Student: How does an antibody grip a patch where charged side chains, which prefer water, sit beside greasy ones that prefer burial? That is the problem posed by this MerR family transcriptional regulator from Scytonemataceae.

The target sequence is: MGKFMWKVAEFGELVGVSCSTLRRWEREKKLIPERTLGNQRIYTEEHLGIARNLKGGKVPSRVIKGRLKTLRL

The starting antibody Fv, numbered sequentially along each chain, is: VH: EVQLVESGGGLVQPGGSLRLSCAASGFTLSIYLIHWVRQAPGKGLEWVAYIYTKKGFISYADSVKGRFTISADTSKNTAYLQMNSLRAEDTAVYYCARDKDNEGKYNEMAYWGQGTLVTVSS VL: DIQMTQSPSSLSASVGDRVTITCRASQSVLKGLAWYQQKPGKAPKLLIYSASSLQSGVPSRFSGSRSGTDFTLTISSLQPEDFATYYCQQAVVSPYTFGQGTKVEIK

Co-folded model of the target and the binder:
Amino acid sequence: MGKFMWKVAEFGELVGVSCSTLRRWEREKKLIPERTLGNQRIYTEEHLGIARNLKGGKVPSRVIKGRLKTLRL
Amino acid sequence: EVQLVESGGGLVQPGGSLRLSCAASGFTLSIYLIHWVRQAPGKGLEWVAYIYTKKGFISYADSVKGRFTISADTSKNTAYLQMNSLRAEDTAVYYCARDKDNEGKYNEMAYWGQGTLVTVSS
Amino acid sequence: DIQMTQSPSSLSASVGDRVTITCRASQSVLKGLAWYQQKPGKAPKLLIYSASSLQSGVPSRFSGSRSGTDFTLTISSLQPEDFATYYCQQAVVSPYTFGQGTKVEIK
Repeated sequence: MGKFMWKVAEFGELVGVSCSTLRRWEREKKLIPERTLGNQRIYTEEHLGIARNLKGGKVPSRVIKGRLKTLRL
Repeated sequence: EVQLVESGGGLVQPGGSLRLSCAASGFTLSIYLIHWVRQAPGKGLEWVAYIYTKKGFISYADSVKGRFTISADTSKNTAYLQMNSLRAEDTAVYYCARDKDNEGKYNEMAYWGQGTLVTVSS
Repeated sequence: DIQMTQSPSSLSASVGDRVTITCRASQSVLKGLAWYQQKPGKAPKLLIYSASSLQSGVPSRFSGSRSGTDFTLTISSLQPEDFATYYCQQAVVSPYTFGQGTKVEIK
């Protein structure tokens, strides 16, 4: 695990949301993590900024990994 | 042997500018986070900024945003802190520090320079 | 920003005493908590990284622990050379904030 990379449980704790919330955000395409070869979710520092905004209810709830580049403003 | 050496401190008037250098030896600067941390006389440690040249990441403390600029010159294995619009409260010993490792998830500062004193006084 | 609150701000103890310093993070920092020792006129020295791991070259009388957002530095048997100020630092997200410090004075 490199610099600024977190697994789903670590990232949930860091943001203050449940793992199920993070999985829901992925399903809703609001925040799409990177994946390991073993298909584990990996969140980055870029995702942290997005997640904090999603938790706070601010726009850019439209920002999604994969479509993050389309919505990143 | 990992070594960091700060230079460029001195006496400057409020509103003035200084450029600090952090010369690194014994490791490749660009693959580690390099931090600036300051300590006002008789006070605690205050994180100022980091640069992570490998990924192009930079971050600043709110107290210095817009006034200070961190940079690095990989050919000289040296980081810099450009300090503009200096204020009396910027008076401190300025340390540069390197993270413990370049692969871990936490940014603990294992290697420190000796510090360079910046005094902002009229 | 994550606030790091240390206590006590200072303490006096005798050689051989067990000394405990605490640090509380305002939100989760996972295990990303470091402890530093600083002696007058010198740069800080890393003692403990990742909440509980002992840095190379640091005496085994130093230890760190975590319970949620509460962190503890313990010196099991205080030595004369342990006179210093101790800082915690959260190491998970910038700004990498420090606690305000705990000055340990030897009687």

Tutor: Every structure and binding effect we discuss comes from computation rather than measurement. At the start, the heavy chain meets a target loop, placing polar groups around K3 and nonpolar side chains against F4. The light chain covers target W6 and the helical residues E10, E13, L14 and L48. Each mutant is built on the best design so far, the incumbent, and compared with it.

Student: What happens with heavy F57D+D101G and light S28T?

Tutor: That mutant is predicted to weaken binding greatly, so the start remains the incumbent. Heavy F57 in CDR-H2 originally rests against target F4, heavy D101 in CDR-H3 has a backbone hydrogen bond with target K3, and light S28 in CDR-L1 hydrogen-bonds to target E13. A carboxylate is probably a poor neighbour for F4, but the mutant has no reliable pose, and the blame cannot be divided.

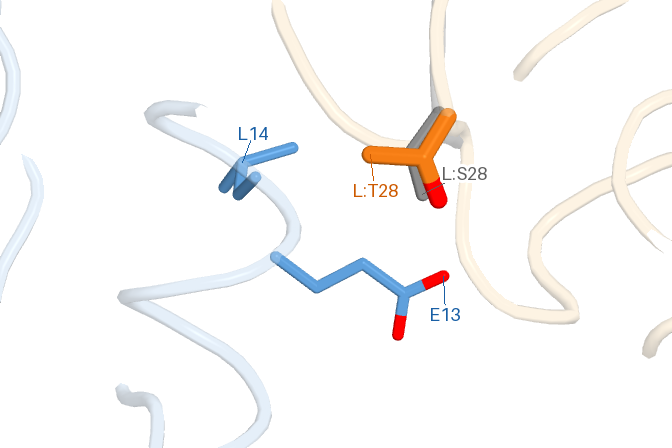
Light S28T is overlaid on the earlier pose near target E13 and L14, with the old side chain gray, the new one orange and target residues blue. Dashes in these pictures mark polar contacts in a single prediction; the description keeps to bonds found in a majority of the models.

Student: And heavy D99K with light V93S?

Tutor: Predicted binding weakens, and neither change is kept. Heavy D99 in CDR-H3 forms a salt bridge with target K3, so lysine would bring like charges together. Light V93 in CDR-L3 lies against target W6 and L48, where serine offers less nonpolar surface. Either could hurt, though the new contacts are uncertain.

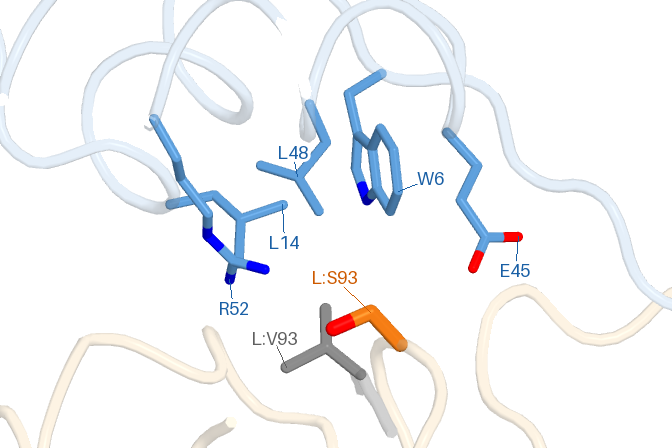
Light V93S is shown with target W6, L14, E45, L48 and R52.

Student: What does heavy L33M do?

Tutor: It leaves predicted binding about the same, and the incumbent stays. This CDR-H1 position touches target K3 and F4 with either side chain, so flexible methionine seems to do leucine's job.

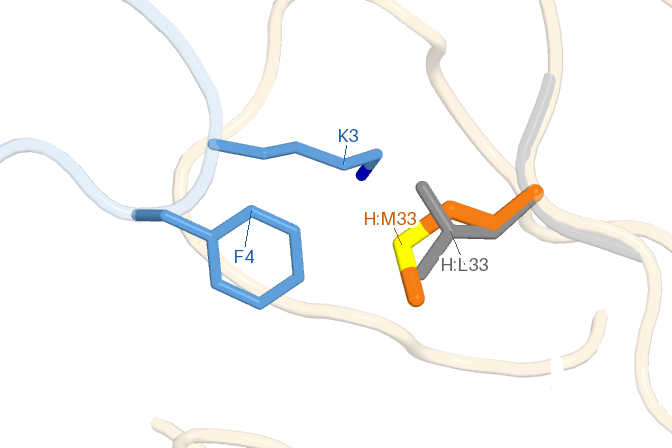
Heavy L33M appears beside target K3 and F4, with the old binder overlaid on the new pose.

Student: How about heavy D101Q+G104Y+N107Y?

Tutor: The combination is predicted to weaken binding and is dropped. All three original CDR-H3 residues hydrogen-bond with target K3. Two added rings might crowd that lysine, and losing glycine might restrict the loop's shape, but the mutant cannot be placed well enough to tell.

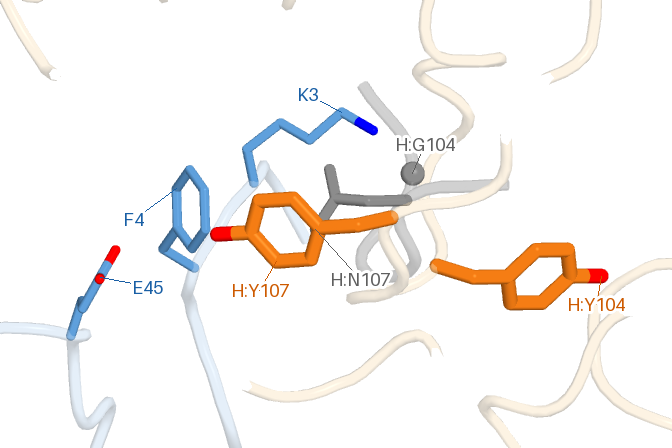
Heavy G104Y+N107Y is overlaid on the earlier pose near target K3, F4 and E45.

Student: What about light L30Y?

Tutor: Weaker binding is predicted, so leucine stays. From CDR-L1 it lies against target E10 and E13, whose side chains have nonpolar stems beneath their charges. Tyrosine may be too bulky or rigid for that space, although no dependable pose shows this.

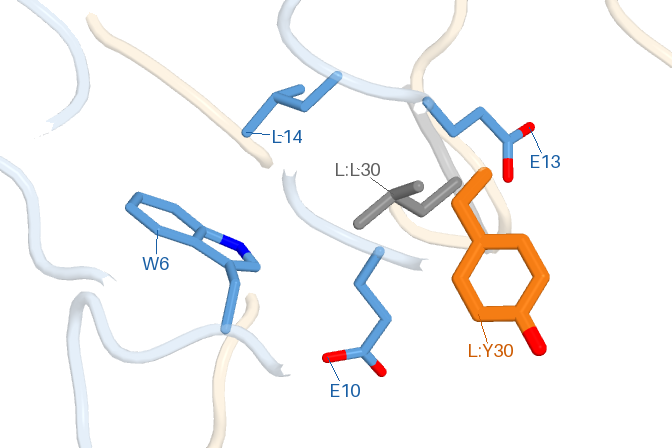
Light L30Y is overlaid on the earlier pose with target W6, E10, E13 and L14.

Student: What comes of heavy K55N+F57E+D99E?

Tutor: A large loss of binding is predicted, leaving the incumbent in place. Heavy K55 in CDR-H2 only grazes target M5, while heavy F57 covers target F4 and heavy D99 pairs with target K3. Again an acid at heavy 57 accompanies a large loss, perhaps because target E45 is nearby. The longer acid at heavy 99 could also misplace its charge. With the mutant's pose unresolved, both remain guesses.

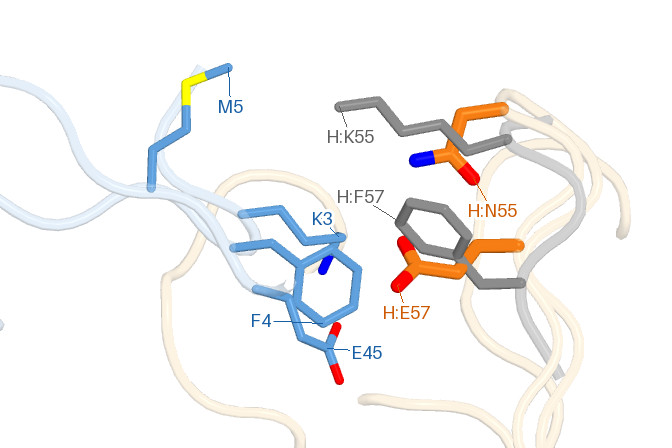
Heavy K55N+F57E is shown with target K3, F4, M5 and E45.

Student: And heavy K105P?

Tutor: Predicted binding is essentially unchanged, and proline is not adopted. This CDR-H3 position gives up a salt bridge with target E10 and leans on target W6 instead. Meanwhile, a backbone hydrogen bond with target K3 passes from heavy G104 to heavy E103. Either the new packing compensates or that salt bridge is worth little.

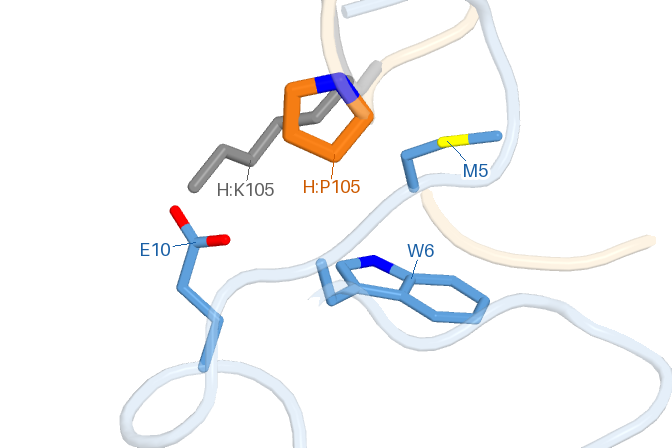
Heavy K105P appears with target M5, W6 and E10, with the old binder overlaid on the new pose.

Student: How does heavy L33M+Y52W+F57R fare?

Tutor: It is predicted to strengthen binding and becomes the incumbent. Heavy M33 keeps the contacts with target K3 and F4. In CDR-H2, heavy W52 spans both residues, where tyrosine reaches only F4. Heavy R57 still lies against F4 and adds a salt bridge with target E45. Elsewhere, heavy K105 gains a hydrogen bond to the target M5 backbone, and heavy N107 settles against target K3.

Arginine plausibly suits this spot because its long stem can cover a ring while its tip meets an acid. Since heavy L33M alone is neutral, the other changes are likelier sources of the gain, but neither is isolated.

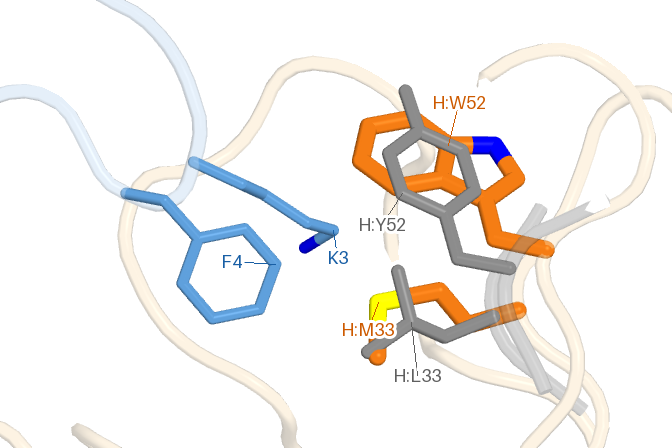
Heavy L33M+Y52W is shown with target K3 and F4.

Student: What about heavy D99L+D101P with light Y96F?

Tutor: Binding is expected to weaken, so none is carried forward. Heavy L99 touches target K3 but cannot form the salt bridge, and heavy P101 loses the backbone hydrogen bond. Heavy M33 and N107 also stop packing against K3, and heavy K105 lets go of target M5. In CDR-L3, light F96 meets target F4 more fully than tyrosine does, apparently too little to offset stripping partners from a charged lysine.

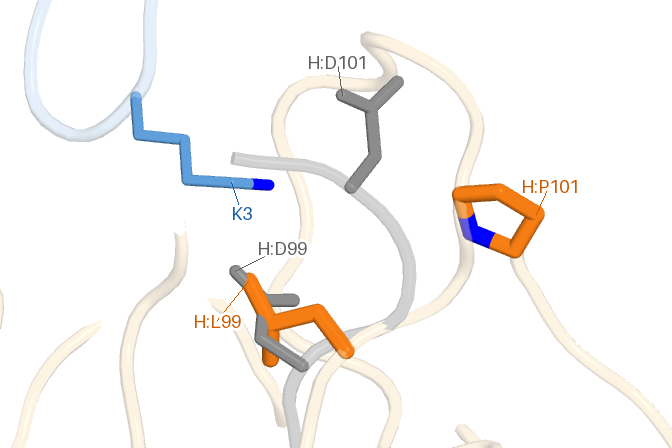
Heavy D99L+D101P is shown with target K3.

Student: And heavy M33Y+N102E with light L30D?

Tutor: This is predicted to weaken binding sharply, and the incumbent holds. Heavy M33 sits against target K3 and F4, while heavy N102 in CDR-H3 merely brushes K3. Light L30D would put an acid beside target E10 and E13. Repulsion there is plausible, as is crowding by heavy Y33, but there is no trustworthy pose to consult.

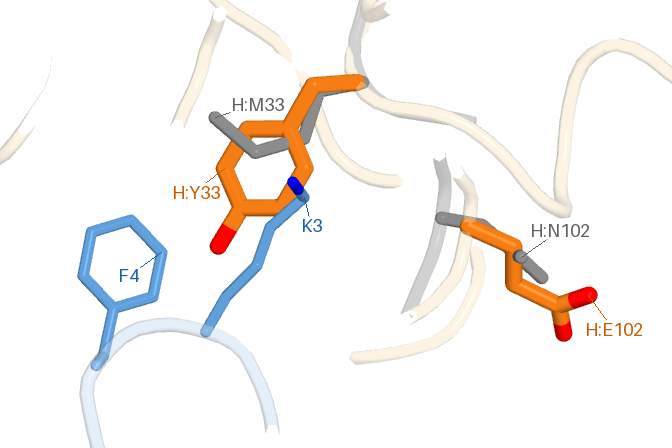
Heavy M33Y+N102E is overlaid on the earlier pose near target K3 and F4.

Student: What does heavy Y106R do?

Tutor: It weakens predicted binding and is set aside. The backbone hydrogen bond between this CDR-H3 position and target K3 survives, and heavy K105 even gains contact with target M1. The contacts do not explain the loss.

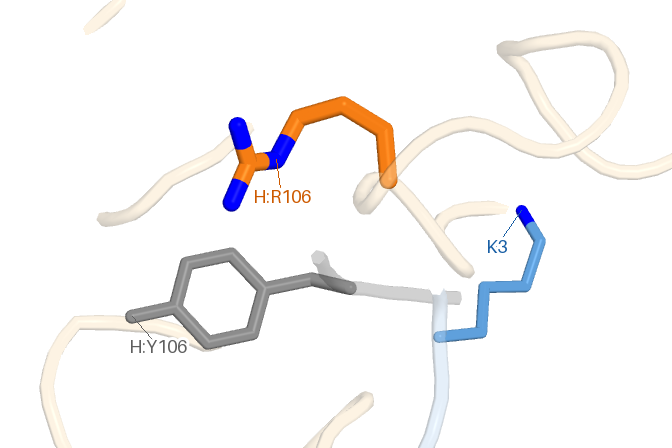
Heavy Y106R appears beside target K3, with the old binder overlaid on the new pose.

Student: How about heavy K105H?

Tutor: Stronger binding is predicted, making this the incumbent. Lysine's salt bridge with target E10 and hydrogen bond to the target M5 backbone go, as does heavy N107's packing against target K3. Histidine instead hydrogen-bonds to target E10 and the backbone of target M1 and G2, while resting against M1 and E10. A compact ring that can both donate and accept hydrogen bonds seems to fit here better than a long, charged chain.

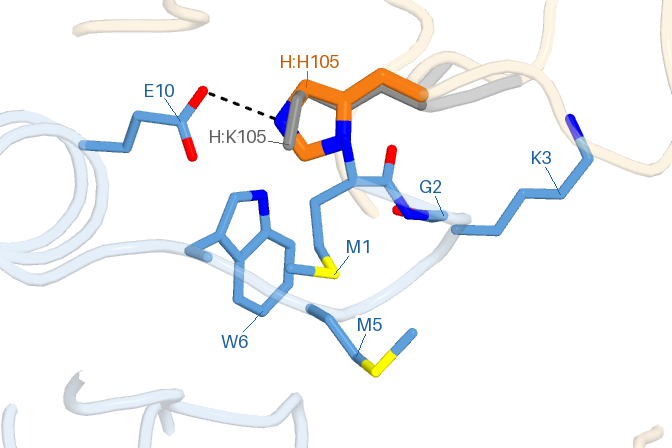
Heavy K105H is shown with target M1, G2, K3, M5, W6 and E10.

Student: What happens with heavy W52G+Y106A and light S94T?

Tutor: Together they are predicted to weaken binding and are discarded. Glycine at heavy 52 loses tryptophan's cover of target K3 and F4, and heavy A106 hardly reaches K3. Light 94 in CDR-L3 loses a faint contact with target E45. Heavy M33 also slips off K3, and heavy H105 loses its bonds to the target backbone. Removing two large rings probably loosens their neighbours too.

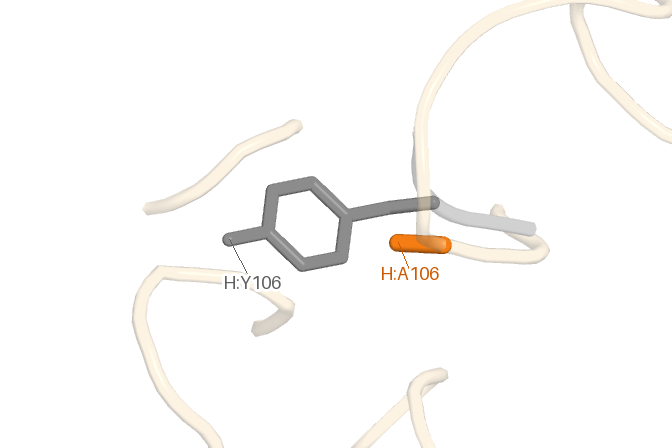
Heavy Y106A is shown with no target residue close enough to be drawn.

Student: And light L30G?

Tutor: Predicted binding falls steeply, so leucine is retained. In the incumbent it lies across target E10, E13 and L14, whereas glycine only skims the latter two. Light S28 loses its hold on E13 as well. The heavy chain's contacts shift, with H105 trading a bond to target M1 for contacts with target M5 and W6. As a lone change, this suggests that leucine's bulk anchors CDR-L1 on the helix.

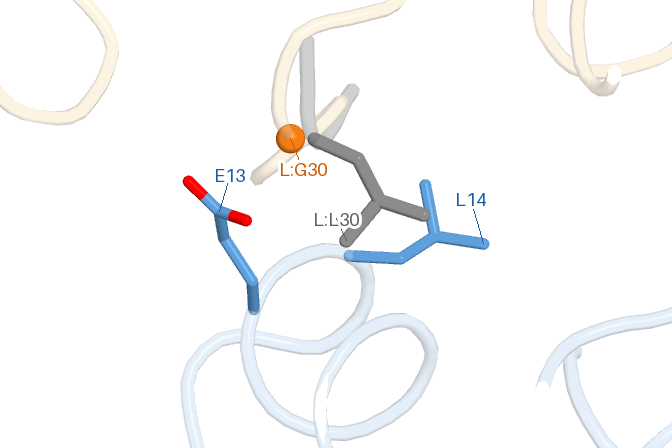
Light L30G appears with target E13 and L14, with the old binder overlaid on the new pose.

Student: What comes of light S28G+V93L?

Tutor: The pair is predicted to strengthen binding, and both changes join the incumbent. Light V93 by now touches only target W6, while the longer leucine reaches target L48 too. Light G28 gives up serine's hydrogen bond to target E13, but light L30 gains a backbone hydrogen bond with E13, and light Q27 bonds to the target L14 backbone. Glycine may let the loop settle, or leucine may supply the gain; their shares are unknown.

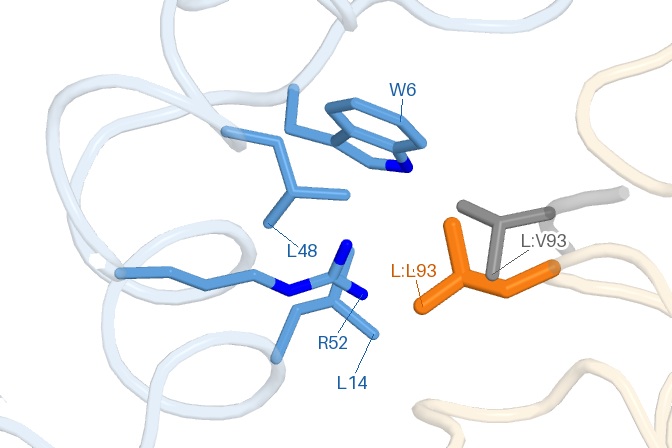
Light V93L is shown with target W6, L14, L48 and R52.

Student: What about light V92L?

Tutor: Much weaker binding is predicted, so valine stays. This CDR-L3 position touches target L14, and leucine adds target W6. Other contacts appear too, including light L93 against target F4. However, heavy M33 leaves F4, and hydrogen bonds vanish between heavy N107 and target K3 and between light Q27 and target L14. The extra bulk may nudge both chains out of position.

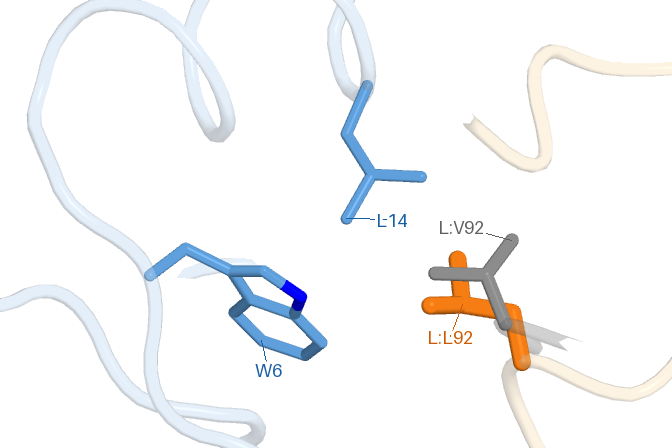
Light V92L is shown with target W6 and L14.

Student: Which design comes out best overall?

Tutor: The one carrying heavy L33M+Y52W+F57R+K105H and light S28G+V93L. It is predicted to bind far more strongly than the start, and its interface is modelled with confidence.

Its sequence is: VH: EVQLVESGGGLVQPGGSLRLSCAASGFTLSIYMIHWVRQAPGKGLEWVAYIWTKKGRISYADSVKGRFTISADTSKNTAYLQMNSLRAEDTAVYYCARDKDNEGHYNEMAYWGQGTLVTVSS VL: DIQMTQSPSSLSASVGDRVTITCRASQGVLKGLAWYQQKPGKAPKLLIYSASSLQSGVPSRFSGSRSGTDFTLTISSLQPEDFATYYCQQAVLSPYTFGQGTKVEIK

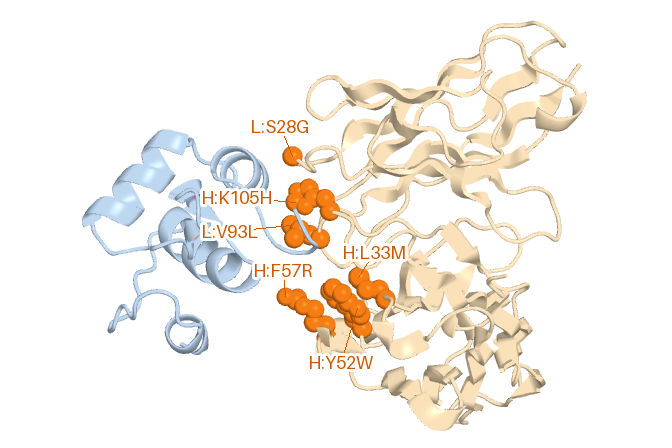
The whole final complex shows the target in pale blue and the binder in pale orange, with side chains that differ from the start as orange spheres.

Student: So what does this target want from a binder?

Tutor: The predictions favor polar partners around target K3: an acid at heavy 99, with hydrogen bonds from heavy D101, G104, Y106 and N107. They favor covering target F4 with leucine or methionine at heavy 33, a large aromatic at heavy 52, and arginine at heavy 57, which also reaches target E45. Much of that rests on grouped changes, whereas histidine at heavy 105, between the target's N-terminus and E10, has support of its own.

On the light chain, they favor closely sized aliphatic residues: L30 against the target helix, V92 on target L14, and L93 on target W6 and L48, the last in company with light G28. Light R66, in the framework, supplies a salt bridge to target E13.

They argue against glycine or tyrosine at light 30, leucine at light 92 and arginine at heavy 106. Less directly, they also warn against acids at heavy 57 or light 30, and against taking away target K3's polar partners.